User: My target is a transcriptional regulator: MGGLMHSTTTAFTHRGYLLNCAPARASDGSFQPYVVISRSSDGELVANRFFPSDLHFNDEDSAIAHARDWAVRWIDASSLTI
My starting antibody Fv is: VH: EVKLLESGGGLVQPGGSQKLSCAASGFNFDKFFMSWVRQAPGKGLEWIGEIDFDGTLKNYTPSLKDKFIISRDNAKNTLYLQMSKVRSEDTALYYCAREKKNAFDYWGQGTTLTVSS VL: DIVMTQAAFSNPVTLGTSASISCRSSKSVVLSNGKTLLYWYLQKPGQSPQLLIYQLSNRYSGVPDRFSSSGSGTDFTLRISRVEAEDVGVYYCAQQRSAPMTFGGGTKLEIK

In silico complex, binder last:
Amino acid sequence: MGGLMHSTTTAFTHRGYLLNCAPARASDGSFQPYVVISRSSDGELVANRFFPSDLHFNDEDSAIAHARDWAVRWIDASSLTI
Amino acid sequence: EVKLLESGGGLVQPGGSQKLSCAASGFNFDKFFMSWVRQAPGKGLEWIGEIDFDGTLKNYTPSLKDKFIISRDNAKNTLYLQMSKVRSEDTALYYCAREKKNAFDYWGQGTTLTVSS
Amino acid sequence: DIVMTQAAFSNPVTLGTSASISCRSSKSVVLSNGKTLLYWYLQKPGQSPQLLIYQLSNRYSGVPDRFSSSGSGTDFTLRISRVEAEDVGVYYCAQQRSAPMTFGGGTKLEIK
């Protein structure tokens, strides 16, 4: 049942932030990356991020990974810990 | 204190090109999303588009997507708006704005583009 | 696109009384986590816009507590208690729930 382990995980934590990477669905059934970033301690909304409208993926996991990778890079580029 | 100063406006003929600049100071420019917003004479505010902290992600109002290009130079703390094929409807005051917590918390004074025939 | 609709003018108000400014969105501006991505800006005569309210009801730093905002997923009201002369200007609602980000047409606050 290895294939099922990818189908439902859309939320992640990174350095004290919650990343909700649930994709938007286009009318043709493809997946558009999307991410909402909140501070884990109090739920404060930090950002929501739309990706270019022509960026679509046929599988959900690719859209999730795209949004997650962007959000991690953005959080890491922040100098909050330094 | 945070400052945003737009420049590069002026008179342009229809079909022409123009590049606007926004000089930022008083904050870590390379950590923030930036937007351009315009206001035609006597009209309301229209969002043009945004650019992420390092320039890899850009979003635009769909009707403007192929006419306007947003870019940034983080080494110079400067945001840009490249406009092409301008028409009289592009006459407006152009603002740059900083995005924080999904809000535009600082705005520049604006620079005016006038498109005349 | 989510269309934001405002009347162009408020009813003129007497200094020291309350004013209300309405805004309606064509679609819900609420995230699945319950946050409402509705914003209010004031543009005073001859000035750049300034942020008043973010995420429905949070006052931006330095905004007096006589400004408040409330609403549902599509219907919103900015209230100004004890209107002062410095409150004159055009009030814009805006949404950032969906791209493109959109503003209402603006409502001009007038003093009798």
């Amino acid at each position: 049942m290895g294939g099922l382990m990818h189908s439902t995980t859309t939320a992640f934590t990174h350095r004290g932030y919650l990343l909700n990477c649930a994709p938007a669905r286009a009318s043709d059934g493809s997946f558009q990356p999307y991410v909402v970033i909140s501070r884990s301690s109090d739920g404060e909304l930090v950002a929501n991020r739309f990706f270019p409208s022509d960026l679509h993926f046929n599988d959900e996991d690719s859209a999730i990974a795209h949004a997650r990778d962007w959000a991690v890079r953005w959080i890491d580029a922040s100098s909050l810990t330094i | 204190e945070v400052k945003l100063l737009e420049s590069g406006g002026g008179l342009v003929q229809p079909g022409g090109s123009q590049k606007l600049s926004c000089a930022a100071s008083g904050f870590n420019f390379d950590k923030f999303f930036m937007s351009w917003v315009r206001q035609a004479p006597g009209k309301g505010l229209e969002w043009i588009g945004e650019i992420d902290f390092d320039g890899t992600l850009k979003n635009y109002t769909p009707s403007l997507k192929d006419k306007f290009i947003i870019s940034r130079d983080n080494a110079k703390n400067t945001l840009y708006l490249q406009m092409s094929k301008v028409r009289s409807e592009d006459t407006a005051l152009y603002y740059c704005a900083r995005e924080k917590k999904n809000a535009f918390d600082y705005w520049g004074q604006g620079t005016t583009l006038t498109v005349s025939s | 696109d989510i269309v934001m609709t405002q009347a162009a003018f408020s009813n003129p108000v007497t200094l020291g009384t309350s004013a209300s400014i309405s805004c309606r969105s064509s679609k819900s501006v609420v995230l699945s986590n319950g946050k409402t991505l509705l914003y209010w800006y004031l543009q005073k005569p001859g000035q750049s816009p300034q942020l008043l309210i973010y995420q429905l009801s949070n006052r931006y730093s330095g905004v007096p507590d006589r400004f408040s905002s409330s609403g549902s997923g599509t219907d919103f009201t900015l209230r100004i208690s004890r209107v002062e002369a410095e409150d004159v200007g055009v009030y814009y609602c805006a949404q950032q729930r969906s791209a493109p980000m959109t503003f209402g047409g603006g409502t001009k606050l007038e003093i009798k």
How does it sit on the target?

Advisor: The structures and outcomes here are model predictions, so experiments might show something different. Numbering is sequential along each chain.

Heavy-chain Phe33, Phe53 and Leu57 cover a patch that includes target Arg49, Trp70 and Trp74. Heavy-chain Glu50, Asp54 and Lys101 form salt bridges with target Arg49, Arg73 and Glu44, respectively. The light-chain loops meet target Val36, Leu45, Asn48 and Phe50. This design is our first reference, which a candidate replaces only by improving on it.

User: Would swapping the reference for the light-chain S32N candidate improve predicted binding?

Advisor: No, it's predicted to be a lateral change. Ser32 only grazes target Asn20, and asparagine finds no lasting partner, so serine stays.

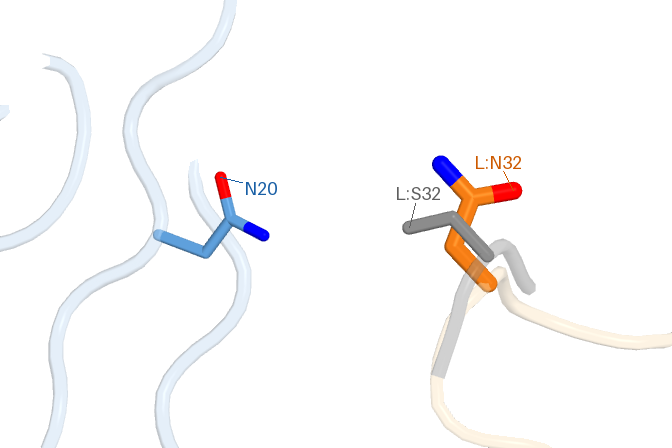
Light-chain S32N beside target Asn20, with the old side chain gray, the new one orange and the target blue. The close-ups each come from a single predicted structure, whose polar contacts are dashed; the description keeps to bonds found in a majority of the models.

User: How would binding shift with heavy-chain T56D?

Advisor: It would probably not shift. A hydrogen bond to target Arg73 becomes a salt bridge, perhaps adding little because heavy-chain Asp54 already pairs with that charge.

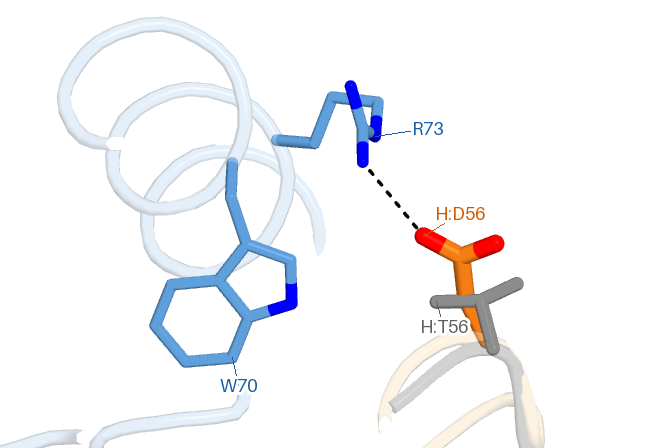
Heavy-chain T56D with target Trp70 and Arg73.

User: Tighter or looser after light-chain A99N?

Advisor: Much tighter, as predicted, making this the new reference. Both side chains rest against target Phe50. Target Asn48 gains contact with light-chain Leu37 and a hydrogen bond from the light-chain Arg97 backbone, while losing one from heavy-chain Asn102. The loops may settle better, though these contacts don't clearly explain so large a gain.

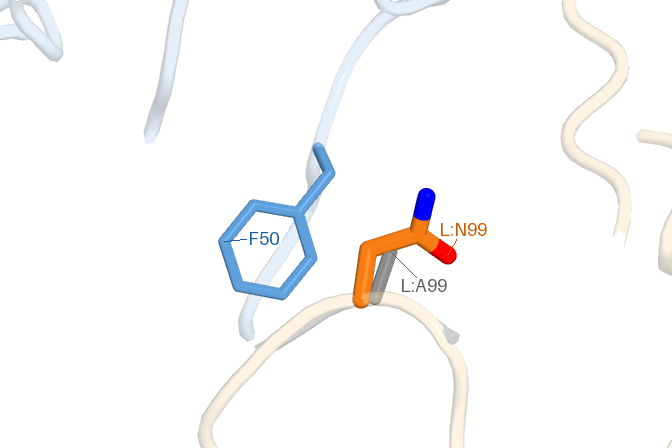
Light-chain A99N with target Phe50.

User: Does heavy-chain D52S weaken or strengthen the grip?

Advisor: Neither, the modelled grip is essentially unchanged. Aspartate hydrogen-bonds to target Trp70, whereas serine simply lies against it, suggesting that bond is dispensable. Asp52 stays.

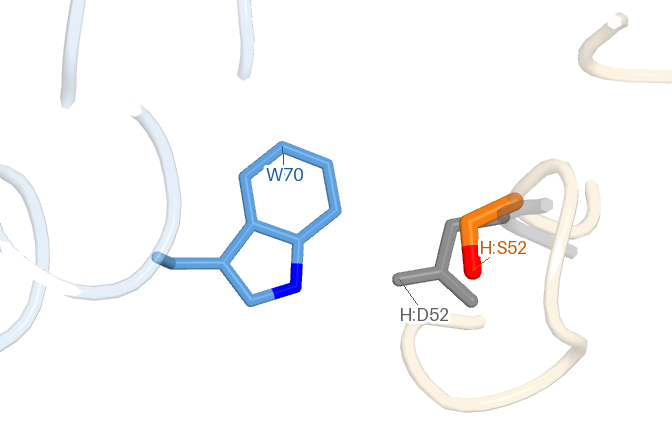
Heavy-chain D52S with target Trp70.

User: Relative to the reference, would heavy-chain F33P + D52E + N59T be expected to raise or lower binding?

Advisor: Lower it, most likely. Proline gives up nearly all of Phe33's packing against target Arg49 and Trp70. Glu52 reaches target Arg49, Trp70 and Trp74, but heavy-chain Glu50 loses its salt bridge. Thr59 preserves the hydrogen bond to target Phe50's backbone. No single mutation can be blamed.

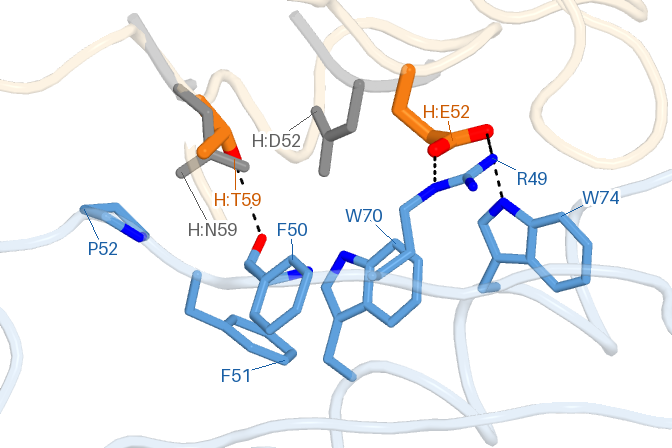
Heavy-chain D52E + N59T with target Arg49, Phe50, Trp70 and Trp74.

User: Is heavy-chain K101M a help, a hindrance or neither?

Advisor: A predicted hindrance. Methionine contacts target Leu45 and Asn48 but cannot keep lysine's salt bridge to Glu44. The pose shifts, and heavy-chain Asn59 and Asn102 lose their hydrogen bonds to the target backbone. The charge pair may help position the antibody.

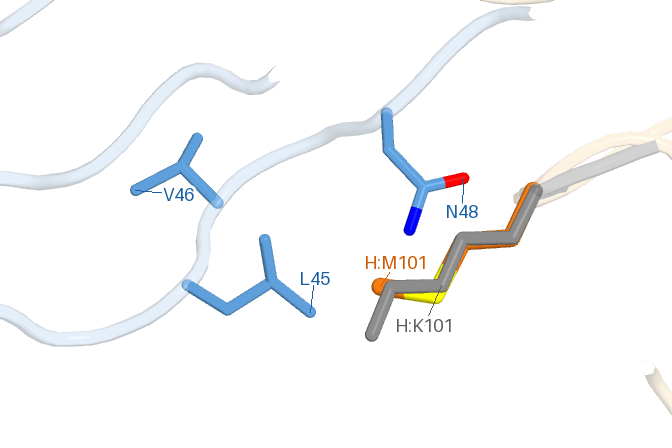
Heavy-chain K101M with target Leu45, Val46 and Asn48, the old binder overlaid on the new pose.

User: Would switching to heavy-chain F53Y improve on the reference?

Advisor: No, the prediction is a sideways move. Either ring lies against target Trp74 and Ala77, while tyrosine exchanges packing against Arg73 for a hydrogen bond. In this setting, the trade seems even.

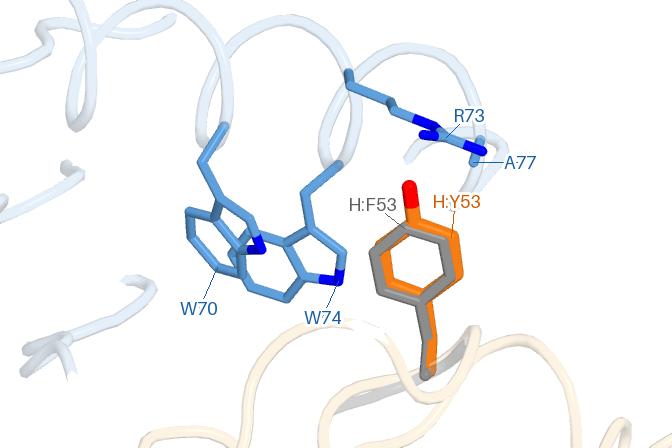
Heavy-chain F53Y with target Trp70, Arg73, Trp74 and Ala77.

User: How would binding respond to heavy-chain F33D?

Advisor: It is predicted to strengthen, and this becomes the reference. Phenylalanine's packing against target Arg49 and Trp70 gives way to a salt bridge with Arg49 and a hydrogen bond to Trp74. Although the patch is aromatic, a carboxylate can satisfy both arginine's charge and tryptophan's ring NH, which plausibly explains the gain.

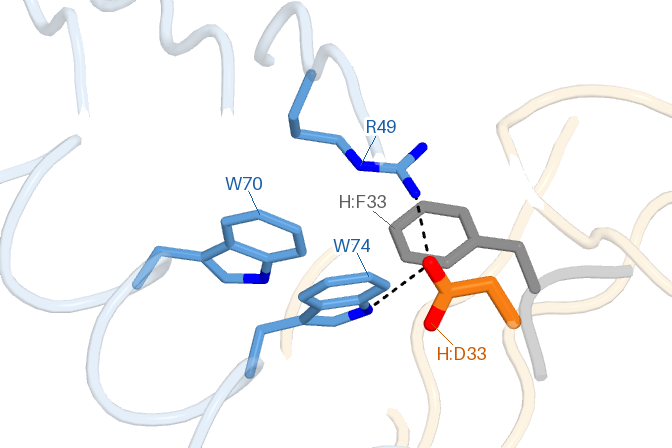
Heavy-chain F33D with target Arg49, Trp70 and Trp74.

User: Tighter or looser with light-chain M101L?

Advisor: Neither, really, in the model. Leucine drops methionine's contact with target Phe50, and heavy-chain Trp47 loses touch with that residue too. Those contacts apparently contribute little, and the reference stands.

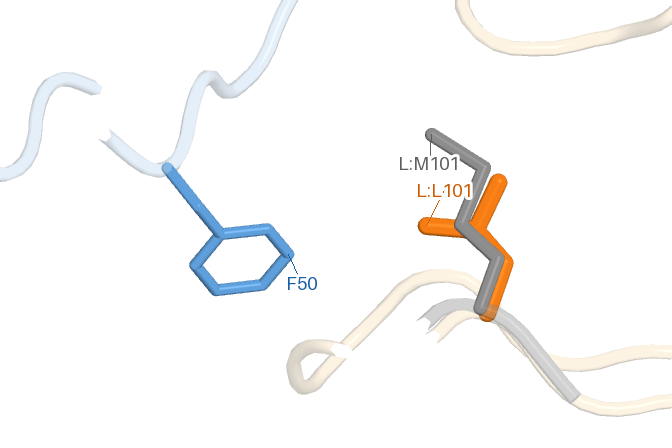
Light-chain M101L with target Phe50.

User: Does heavy-chain N59I strengthen or weaken the hold?

Advisor: It greatly weakens the predicted hold. Asn59 hydrogen-bonds to target Phe50's backbone and touches Phe50 and Phe51. Isoleucine keeps only the Phe51 contact. Its side chain cannot hydrogen-bond, which is the likely problem, though nearby packing is lost too.

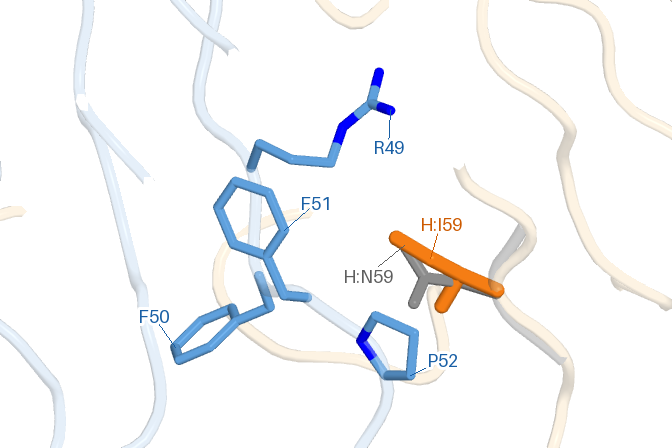
Heavy-chain N59I with target Arg49, Phe50, Phe51 and Pro52.

User: Would light-chain K35Y be expected to raise or lower binding?

Advisor: Raise it, most likely, so it joins the reference. Lysine touches only target Leu45. Tyrosine spreads across Gly43, Glu44 and Leu45 and hydrogen-bonds to the backbones of Gly43 and Leu45. A broad ring with a polar tip seems to suit this loop's accessible backbone.

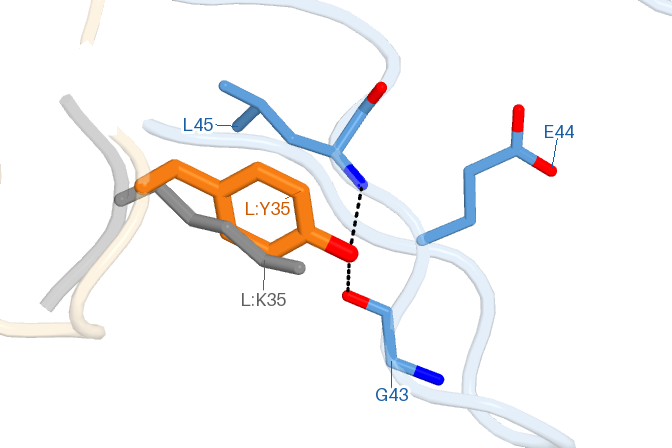
Light-chain K35Y with target Gly43, Glu44 and Leu45.

User: What's your verdict on heavy-chain D33V + heavy-chain E50W + light-chain L31Y?

Advisor: A major hindrance, by prediction. Val33 and Trp50 still touch target Arg49, but two salt bridges to it vanish, along with the hydrogen bond to Trp74. Tyr31 leaves target Leu45 and Asn48 for Tyr34 and a hydrogen bond to Asn20, keeping Val36. Lost charge pairing is a plausible cause, though the mutations aren't separated.

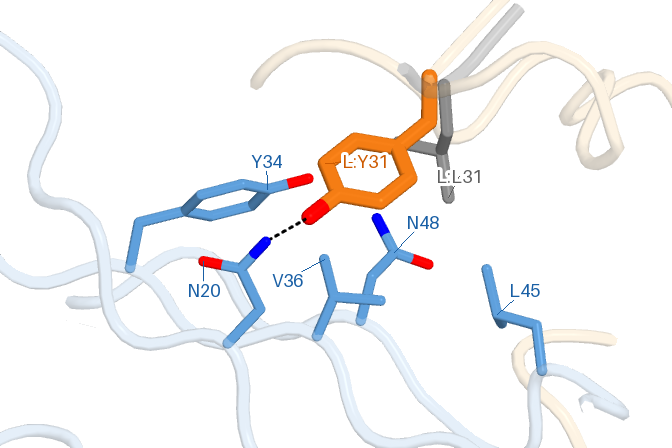
Light-chain L31Y with target Asn20, Tyr34, Val36, Leu45 and Asn48.

User: Would heavy-chain L57I + light-chain Q96A + light-chain S98Q improve on the reference?

Advisor: Yes, a predicted improvement, and all three carry forward. Like their predecessors, Ile57 lies against target Arg49, Phe51 and Trp70, Ala96 bonds through its backbone to target Asn48, and Gln98 just brushes target Phe50. These unchanged contacts neither explain the gain nor single out a mutation.

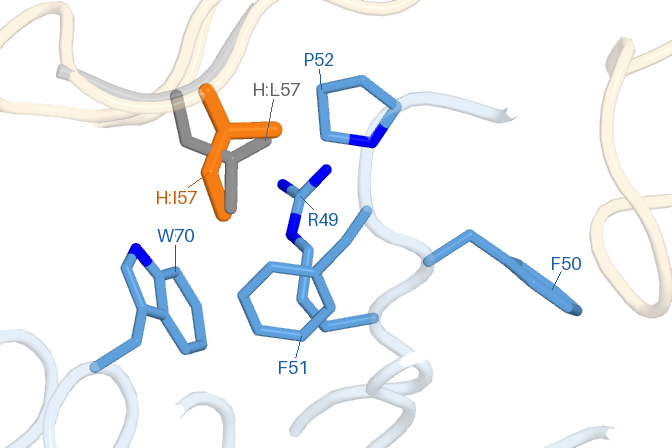
Heavy-chain L57I with target Arg49, Phe51 and Trp70.

User: How would binding shift if the antibody took on heavy-chain E50D?

Advisor: It would be expected to weaken. The shorter acid still pairs with target Arg49, but that arginine loses its packing with heavy-chain Ile57 and its salt bridge to heavy-chain Glu99. Reach seems to matter as well as charge.

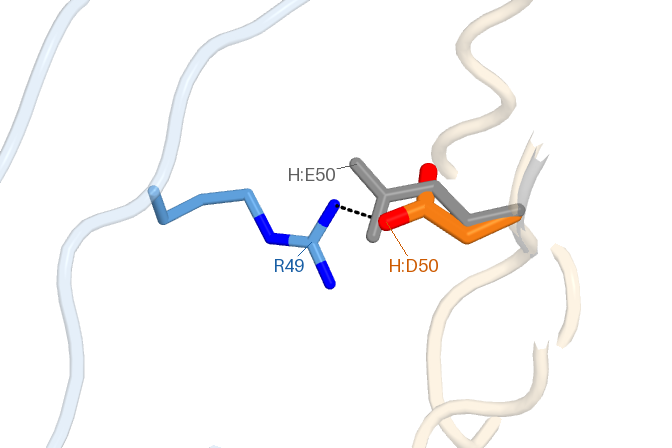
Heavy-chain E50D with target Arg49.

User: Tighter or looser after light-chain L37Y?

Advisor: Far looser, as modelled. Both residues contact target Leu45 and Asn48, but heavy-chain Asp33, Glu99 and Asn102 lose interactions with target Trp74, Arg49 and Asn48, respectively. The larger ring may disturb the fit across the interface.

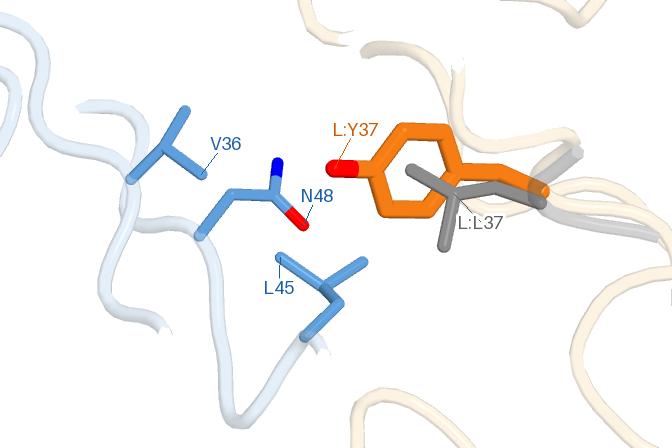
Light-chain L37Y with target Val36, Leu45 and Asn48.

User: On the present reference, does heavy-chain F53Y weaken or strengthen the grip?

Advisor: It sharply weakens the predicted grip. Tyrosine keeps target Trp74 and Ala77 but loses the packing against Arg73, this time without a compensating hydrogen bond. Heavy-chain Asp54's salt bridge to that arginine also goes. Releasing Arg73 may be why a previously neutral mutation is costly here.

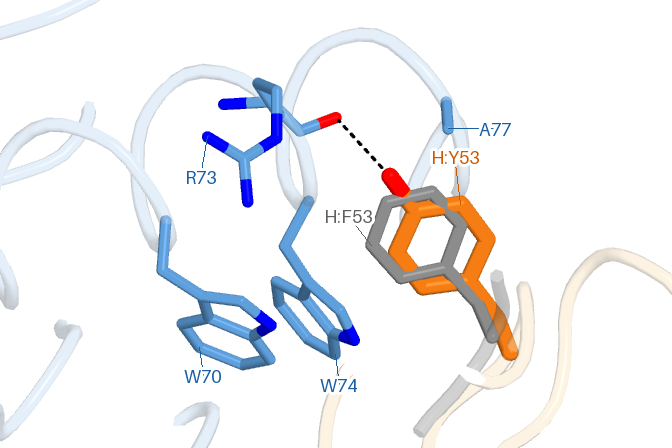
Heavy-chain F53Y with target Trp70, Arg73, Trp74 and Ala77.

User: Which design comes out best, and what does this target want?

Advisor: The best combines heavy-chain F33D + L57I with light-chain K35Y + Q96A + S98Q + A99N. It is predicted to bind far better than the start, with a confidently modelled interface.

Its sequence is: VH: EVKLLESGGGLVQPGGSQKLSCAASGFNFDKFDMSWVRQAPGKGLEWIGEIDFDGTIKNYTPSLKDKFIISRDNAKNTLYLQMSKVRSEDTALYYCAREKKNAFDYWGQGTTLTVSS VL: DIVMTQAAFSNPVTLGTSASISCRSSKSVVLSNGYTLLYWYLQKPGQSPQLLIYQLSNRYSGVPDRFSSSGSGTDFTLRISRVEAEDVGVYYCAQARQNPMTFGGGTKLEIK

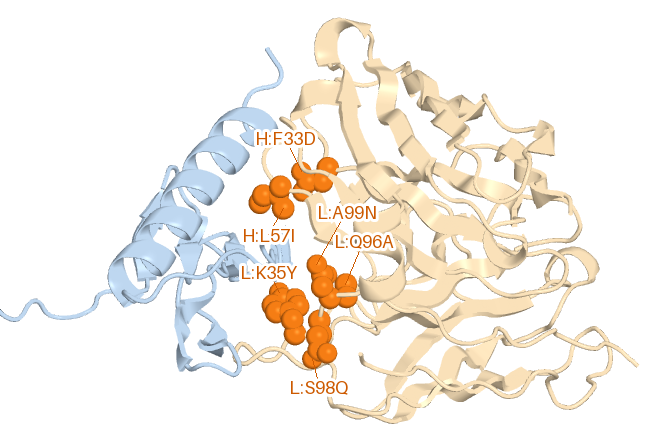
The whole final complex, with the target pale blue, the binder pale orange and side chains that differ from the start as orange spheres.

The predictions favor acids around target Arg49: heavy-chain Asp33, which also bonds to target Trp74, together with Glu50 and Glu99. Nearby, they favor hydrophobic heavy-chain Phe53 and Ile57, with Asp54 pairing with target Arg73. Heavy-chain Asn59 supplies a hydrogen bond to target Phe50's backbone, and heavy-chain Lys101 a positive charge for target Glu44.

On the light-chain side, they favor Tyr35 across the target's Gly43 to Leu45 loop, modestly sized Leu37 against target Leu45 and Asn48, and Asn99 beside target Phe50.

They argue against hydrophobic replacements at heavy-chain positions 59 and 101, a shorter acid at heavy-chain 50, and tyrosine at light-chain 37 or, in this final setting, heavy-chain 53.